# Review of a minibinder against a Vibrio DUF3135 protein

The target was a DUF3135 domain-containing protein from Vibrio, possibly a single domain of the full protein. Its site was mostly helical, with hydrophobic side chains lying among polar and charged ones.

Target sequence: MTDAVFKEMQASMKALNRAAQSAIGDEQFEIREQQHELFMRLDRWVLAKSDKSSSEVAIAIELLKQQQNVAIEAEEALDSHAKLLKISKKVIEAIDKILDAVS

Starting minibinder, 87 residues: SEIKKKKILRTLKKIFETATLISNHTEIIAQMILQVMELFRELPEVDVERIVELANNVIDAIADDPDPDVQEIVELLKELIEIAKAN

The two are predicted to dock like this:
């Protein structure tokens, strides 16, 4: 029912993992930080009851899909790492809006 | 139970963190972690048999790698199995 966000979070975790593995140094560290942030939201999401707003869900799904696409680009292009970090922060903000509204 | 699920998730976090230290096996490990999370999302009770199967499949695939970080993951997977089986 609300599992579309969960499915996209899973896909983003896999995409971030591949991007991190192809990166080194500071870029790898930064991607690993975004993996950690998303993992913490997955942890909360798994135990959460239900999401509340379809507009916020739609925003999160779109951002997660964008994150996945940019992560693929970042596997091959160093200049895409900044774009990946930017979209990843937006993903976390969108997920936090949903999780903070759940009670 | 929620306590059992939380223990399993904590162990999965340790596995995830250790997997960032290795270059091999990371996709099979990530897949197992996400599959266990999916079971928690989809089912009201802990599916012990399935979690044990998923963890053993990863152990079987990686246990012969002498990398000490890989061996730590093997030990954490064994702990995961014990937590899943606990009453």
């Amino acid at each position: 029912m609300t599992d579309a966000v969960f499915k996209e979070m899973q896909a983003s975790m896999k995409a971030l993992n591949r991007a991190a593995q192809s990166a080194i140094g500071d870029e790898q560290f930064e991607i690993r930080e975004q993996q950690h942030e998303l993992f913490m939201r997955l942890d909360r999401w798994v135990l959460a009851k239900s999401d509340k707003s379809s507009s916020e869900v739609a925003i999160a799904i779109e951002l997660l899909k964008q994150q996945q696409n940019v992560a693929i680009e970042a596997e091959e292009a160093l200049d895409s790492h900044a774009k990946l970090l930017k979209i990843s922060k937006k993903v976390i903000e969108a997920i936090d809006k949903i999780l903070d509204a759940v009670s | 139970s929620e306590i059992k699920k939380k223990k399993i998730l904590r162990t999965l976090k340790k596995i995830f963190e250790t997997a960032t230290l290795i270059s091999n096996h990371t996709e099979i490990i990530a897949q197992m972690i996400l599959q266990v999370m999916e079971l928690f999302r989809e089912l009201p009770e802990v599916d012990v048999e399935r979690i044990v199967e998923l963890a053993n499949n990863v152990i079987d695939a990686i246990a012969d790698d002498p990398d000490p970080d890989v061996q730590e993951i093997v030990e954490l997977l064994k702990e995961l199995i014990e937590i899943a089986k606990a009453n």

At the start, binder helix 1 ran from target Leu47 past Phe39 to Arg32, while helix 2 ran from target Gln21 past Met13 to Phe6, Val46 and Asp3. All structures and binding outcomes here were computed predictions, and none was measured experimentally.

## 1. p.Phe16Ile and p.Met37Val

With p.Phe16Ile and p.Met37Val, the first variant was a far poorer predicted binder than the starting design. In helix 1, binder Phe16 had rested against target Met13, Gln35, His36 and Phe39. In helix 2, binder Met37 had reached target Phe6, Phe39, Leu42 and Val46. The variant could not be placed reliably. Shorter, beta-branched side chains may have filled these spaces poorly, although neither replacement was isolated.

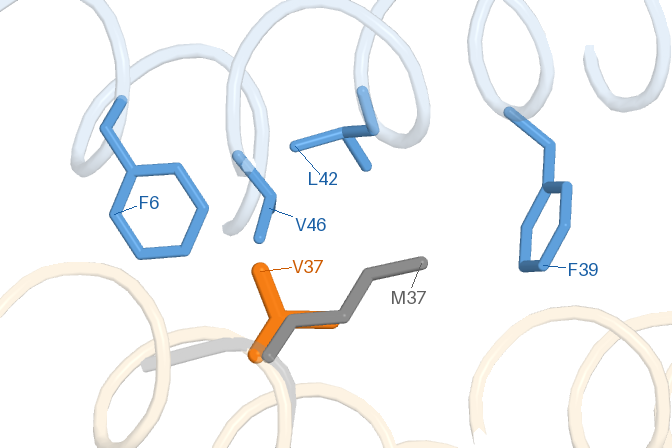
Binder p.Met37Val laid onto the earlier pose near target Phe6, Phe39, Leu42 and Val46, with the old side chain gray, the new one orange and target residues blue. The close-ups each come from a single predicted structure, whose polar contacts are dashed; the text counts only contacts that most of the models share.

## 2. p.Glu2Leu and p.Glu38Gln

After p.Glu2Leu and p.Glu38Gln, the modelled interface improved, and this variant became the current lead. Early in helix 1, binder Glu2 had only grazed target Leu47, whereas leucine settled against it. Binder residue 38, in helix 2, kept its contact with target Phe6, and binder Lys13 gained one with target Met40. Removing charge beside hydrophobic residues plausibly helped at either position.

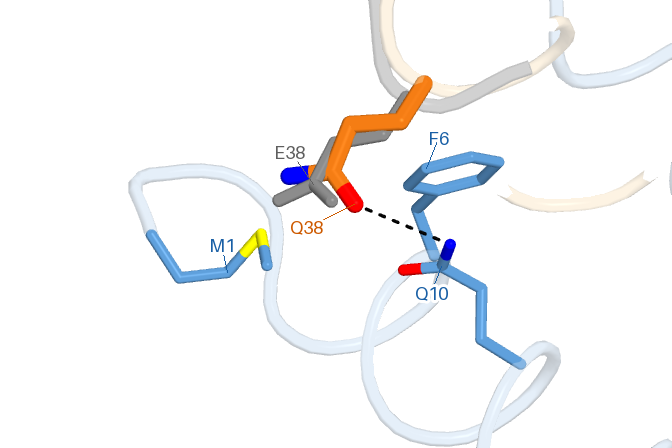
Binder p.Glu38Gln with target Met1, Phe6 and Gln10.

## 3. p.Lys6Met, p.Thr26Asp and p.Arg41Lys

The predicted effect of p.Lys6Met, p.Thr26Asp and p.Arg41Lys was strongly negative. Binder Arg41, in helix 2, had formed a salt bridge with target Asp3 and hydrogen bonds to the backbone of Trp45 and Ala48. Lysine kept the bridge but lost those bonds, probably for want of arginine's branched array of donors. Binder Asp26 gave up threonine's hydrogen bonds to target Asn17 and Gln21, and binder Met6 largely withdrew from target Leu47. Any of these losses could have contributed.

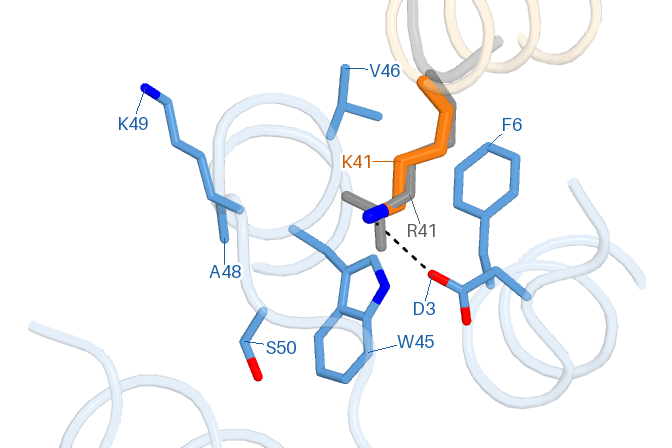
Binder p.Arg41Lys among target Asp3, Phe6, Trp45, Val46 and Ala48.

## 4. p.Phe16Leu and p.Met37Ala

The variant carrying p.Phe16Leu and p.Met37Ala was expected to be a much weaker binder than the current lead. Both original side chains had converged on target Phe39, and without them no dependable binding arrangement emerged. Alanine probably left the hydrophobic surface around target Leu42 and Val46 uncovered, but this pair alone could not separate that loss from removal of the aromatic ring.

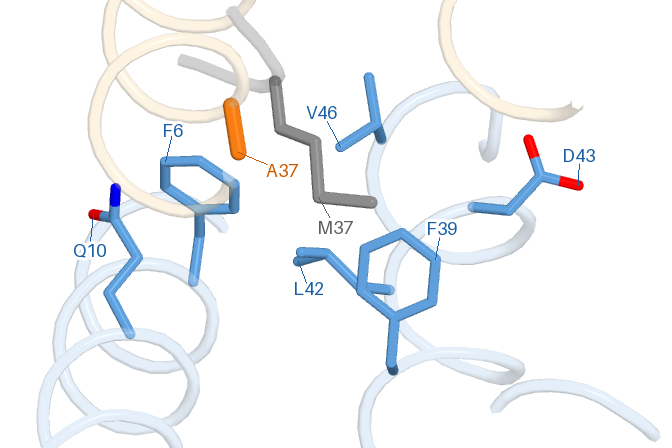
Binder p.Met37Ala facing target Phe6, Phe39, Leu42 and Val46.

## 5. p.Ala19Met

The single replacement p.Ala19Met gave a far better predicted binder and was carried forward. Binder Ala19, in helix 1, had made no lasting target contact, and methionine only brushed target Asn17, Arg32 and Gln35. Binder Met37 gained contact with target Asp43, while binder Ile33 lost its packing against target Phe39. The longer, flexible side chain may have filled a gap, but such light contacts did not explain the size of the gain.

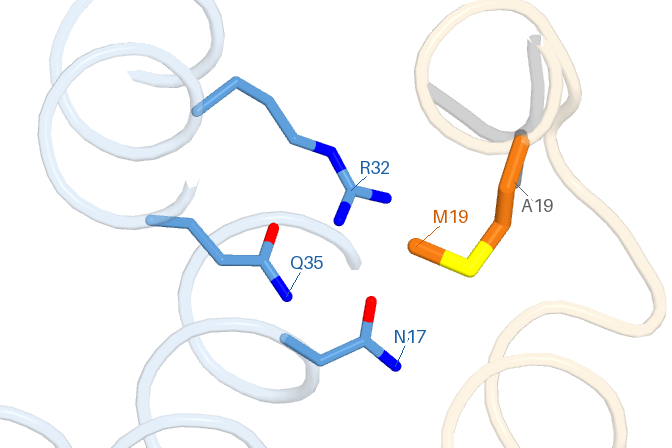
Binder p.Ala19Met beside target Asn17, Arg32 and Gln35.

## 6. p.Leu9Phe, p.Leu34Arg and p.Phe40Pro

When p.Leu9Phe, p.Leu34Arg and p.Phe40Pro were combined, the modelled interface deteriorated sharply, leaving the binder's position uncertain. Binder Leu34 had lain against target Gln10, Met13 and Lys14, while binder Leu9 and Phe40 had met target Leu47 and Val46, respectively. Arginine may have been repelled by target Lys14, proline may have disrupted helix 2, and phenylalanine may have crowded the helix 1 contact.

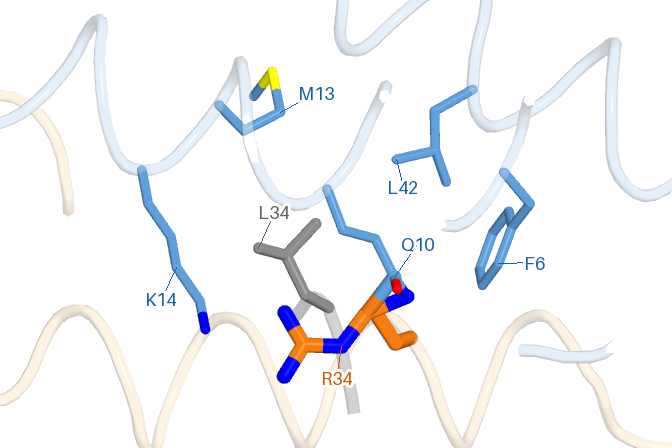
Binder p.Leu34Arg near target Gln10, Met13 and Lys14.

## 7. p.Thr20Ser, p.Met37Ala and p.Pro44Glu

Together, p.Thr20Ser, p.Met37Ala and p.Pro44Glu had a large negative predicted effect. Binder Met37 had covered target Phe39, Leu42, Asp43 and Val46, but alanine met only Phe6. Binder Phe16 also lost contact with target Met13 and Phe39. Binder Ser20 still touched target Arg32, and binder loop residue 44 stayed clear of the target. Lost packing at position 37 was therefore the likeliest explanation, though it was not isolated.

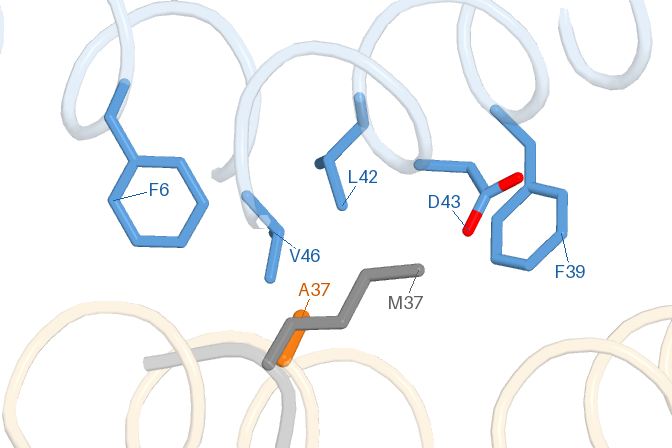
Binder p.Met37Ala with target Phe6, Phe39, Leu42, Asp43 and Val46.

## 8. p.Phe16Val, p.Thr20Tyr and p.Arg41Met

The replacements p.Phe16Val, p.Thr20Tyr and p.Arg41Met produced a poorer predicted binder. Binder Val16 retained only target Phe39 among the ring's former partners. Binder Met41 stayed against the target but lacked arginine's salt bridge and backbone hydrogen bonds. Binder Tyr20 reached beyond target Arg32 to Gln35 and His36, hydrogen bonding to the latter's backbone, yet this apparently did not offset the losses.

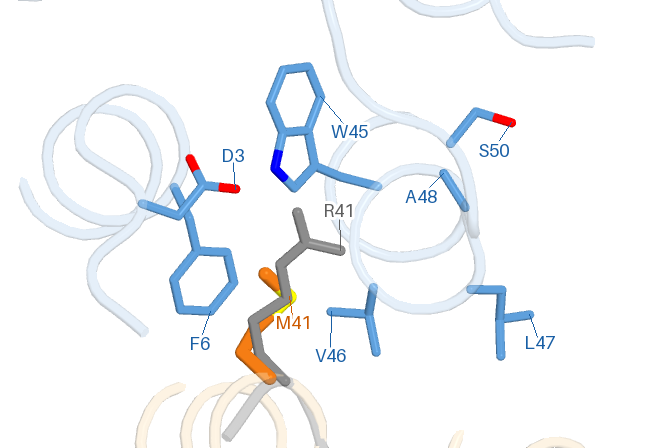
Binder p.Arg41Met beside target Asp3, Phe6, Trp45 and Val46.

## 9. p.Thr20Asp and p.Met37Phe

With p.Thr20Asp and p.Met37Phe, the design was expected to be a far weaker binder. Despite its complementary charge, binder Asp20 scarcely reached target Arg32, where threonine had sat closely. Binder Phe37 met target Phe6, Phe39, Leu42 and Val46, but binder Gln38 and Arg41 lost their packing against target Phe6 and Val46, respectively. The rigid ring may have displaced its neighbors where flexible methionine had accommodated them.

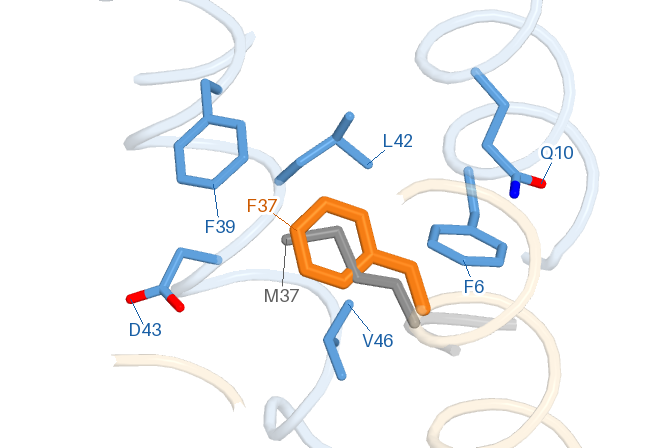
Binder p.Met37Phe among target Phe6, Phe39, Leu42 and Val46.

## 10. p.Glu17Asn and p.Arg41Gln

Following p.Glu17Asn and p.Arg41Gln, the modelled interface deteriorated. Binder Glu17, in helix 1, had hydrogen bonded to target His36, which asparagine merely skimmed. Binder Gln41 preserved contact with target Phe6 and Val46 but lost the salt bridge to Asp3 and the bonds to the Trp45 and Ala48 backbone. As with lysine and methionine, this suggested that packing at position 41 could not stand in for arginine's full polar network, although the loss at position 17 may also have mattered.

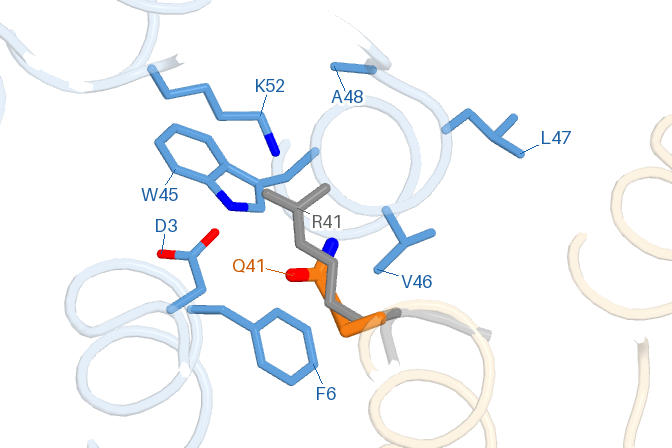
Binder p.Arg41Gln near target Asp3, Phe6, Trp45, Val46 and Ala48.

## 11. p.Phe16Ile, p.Met37Arg and p.Phe40Tyr

Combining p.Phe16Ile, p.Met37Arg and p.Phe40Tyr yielded a much poorer predicted binder, with no trustworthy placement on the target. The original residues had covered a surface that included target Met13, Phe39, Leu42 and Val46. Burying arginine's charge there was probably costly, even with target Asp43 nearby, but its share could not be separated from the other replacements.

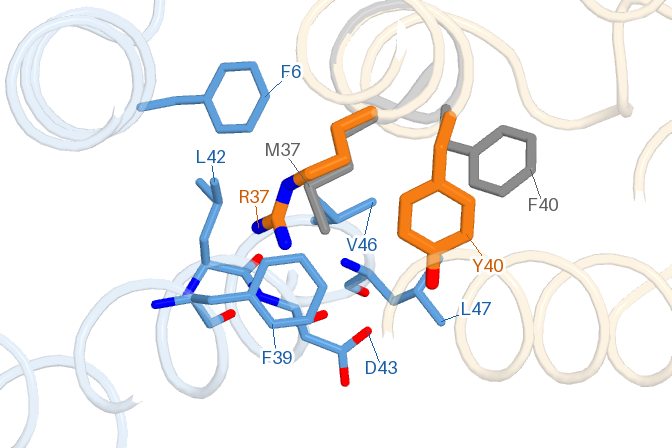
Binder p.Met37Arg and p.Phe40Tyr laid onto the earlier pose near target Phe39, Leu42, Asp43 and Val46.

## 12. p.Lys6Leu, p.Leu34Glu and p.Phe40Asp

For p.Lys6Leu, p.Leu34Glu and p.Phe40Asp, the predicted effect was strongly negative, and the binder shifted on the target. Binder Glu34 left target Gln10 and Met13, stayed beside Lys14 and hydrogen bonded to Asn17. Binder Asp40 exchanged packing against target Val46 for a hydrogen bond to Gln10, while binder Leu6 spread from target Leu47 onto Asp43 and Val46. The new contacts seemed a poor trade for the hydrophobic fit of helix 2.

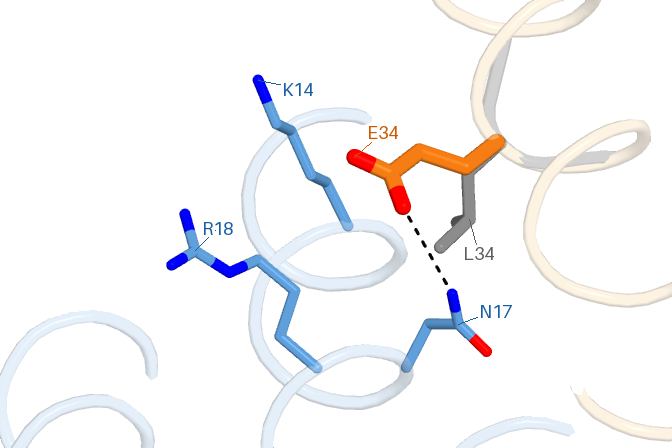
Binder p.Leu34Glu near target Lys14, Asn17 and Arg18, with the old binder laid onto the new pose.

## 13. p.Ala30Leu, p.Gln31Asp and p.Phe40Leu

The helix 2 variant with p.Ala30Leu, p.Gln31Asp and p.Phe40Leu was expected to be a stronger binder and became the current lead. Where binder Ala30 had lacked a consistent contact, leucine reached target Met13, Lys14 and Asn17. Binder Asp31 turned a hydrogen bond with target Lys14 into a salt bridge. Binder Leu40 kept only a faint contact with target Val46. Added packing and charge pairing plausibly outweighed that loss, though no single replacement could be credited.

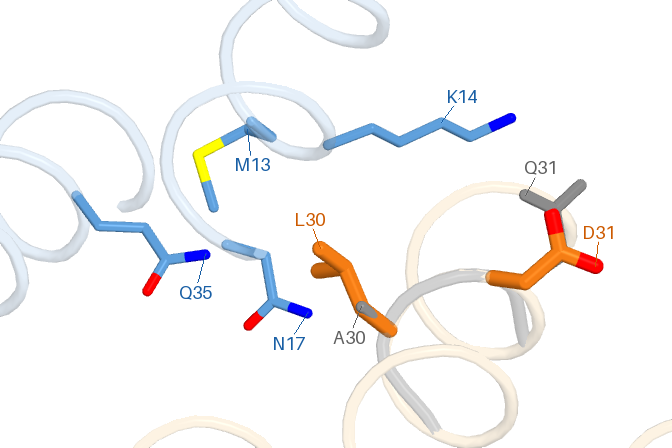
Binder p.Ala30Leu and p.Gln31Asp with target Met13, Lys14, Asn17 and Gln35.

## 14. p.Glu75Gln

The replacement p.Glu75Gln left predicted binding essentially unchanged and was not kept. Binder residue 75, in helix 4, had no sustained target contact in either form, which probably made its charge unimportant to the interface. Elsewhere, target Gln21 traded a hydrogen bond with binder Thr26 for one with the backbone of binder Ser23.

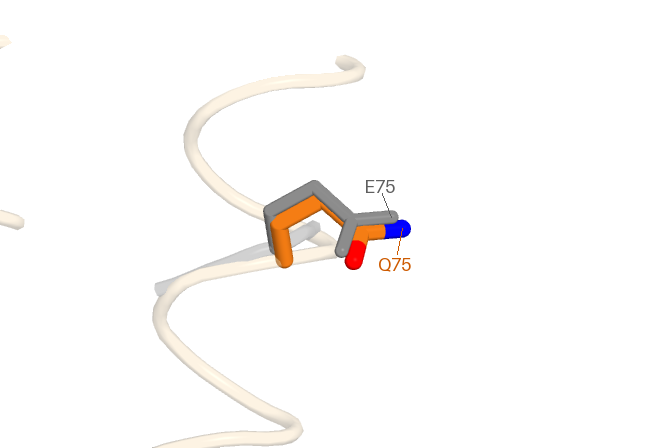
Binder p.Glu75Gln, with no target residue close enough to be drawn.

## 15. p.Phe16Tyr and p.Ile33Leu

With p.Phe16Tyr and p.Ile33Leu, the predicted effect was about neutral, so the current lead stood. Binder Tyr16 kept the ring against target Gln35, His36 and Phe39 and added hydrogen bonds to Gln35 and the His36 backbone, but lost Met13. Binder Glu17 parted from target His36, and binder Leu33 gave up isoleucine's marginal contact with target Phe39. Gains and losses may have cancelled.

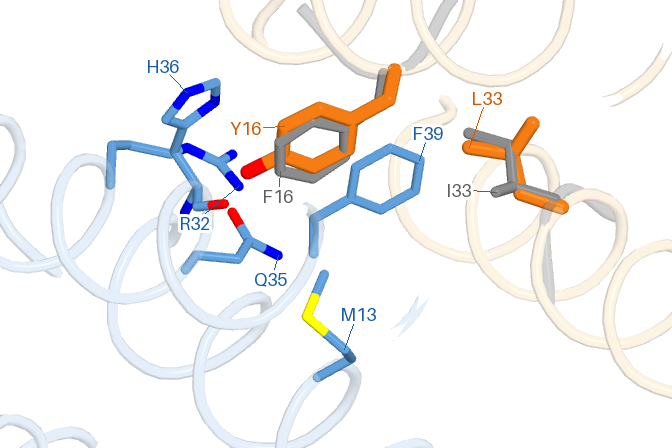
Binder p.Phe16Tyr and p.Ile33Leu near target Met13, Gln35, His36 and Phe39.

## 16. p.Phe16Leu

On its own, p.Phe16Leu gave a comparable predicted binder and was not carried forward. Binder Leu16 kept contact with target Phe39 while losing Met13, Gln35 and His36, so the ring appeared dispensable in this design. That pointed toward p.Met37Ala as the main liability in variant 4, although the replacements adopted since then might have cushioned the ring's loss.

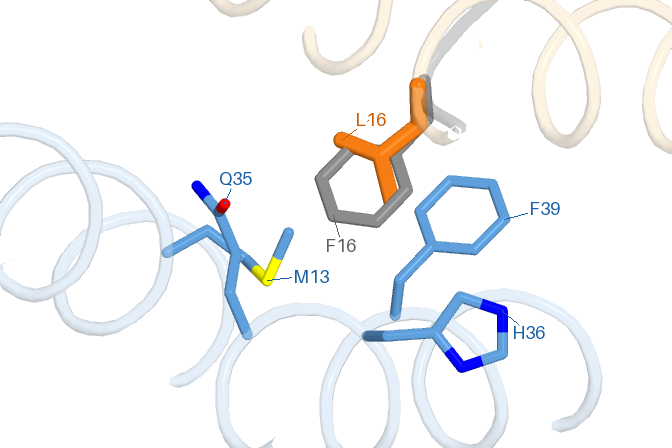
Binder p.Phe16Leu beside target Met13, Gln35, His36 and Phe39.

## The resulting design

Variant 13 was the best overall and a far better predicted binder than the start, with a confidently modelled interface. It carried p.Glu2Leu, p.Ala19Met, p.Ala30Leu, p.Gln31Asp, p.Glu38Gln and p.Phe40Leu.

Final sequence: SLIKKKKILRTLKKIFETMTLISNHTEIILDMILQVMQLLRELPEVDVERIVELANNVIDAIADDPDPDVQEIVELLKELIEIAKAN

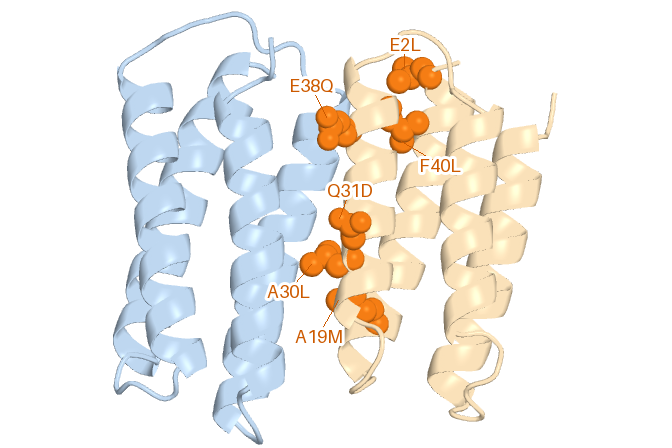
The whole final complex, with the target pale blue, the binder pale orange and side chains that differ from the start as orange spheres.

## What the predictions favored

The predictions favored a hydrophobic center on binder helices 1 and 2, bordered by matched polar groups. They preferred flexible Met37 against target Phe39, Leu42 and Val46, and Leu34 against target Gln10, Met13 and Lys14. At binder position 41, only arginine both paired with target Asp3 and bonded to the Trp45 and Ala48 backbone. Every variant altering these positions was a poorer predicted binder, although each also carried other replacements.

Binder Met19 gave the only isolated gain. Favored in combination were binder Leu2 beside target Leu47 with neutral Gln38 beside target Phe6, and binder Leu30 with acidic Asp31 around target Lys14. Binder position 16 accepted phenylalanine, tyrosine or leucine against target Phe39, and position 40 accepted phenylalanine or leucine. The best design also retained binder Glu17, Thr20 and Thr26 along the polar edge.

The predictions argued against small, aromatic or charged residues at binder position 37, either charge at 34, and giving up arginine at 41. Beta-branched residues at 16, aspartate at 20 or 26, and proline or aspartate at 40 also warranted caution, having appeared only in combinations expected to bind more weakly.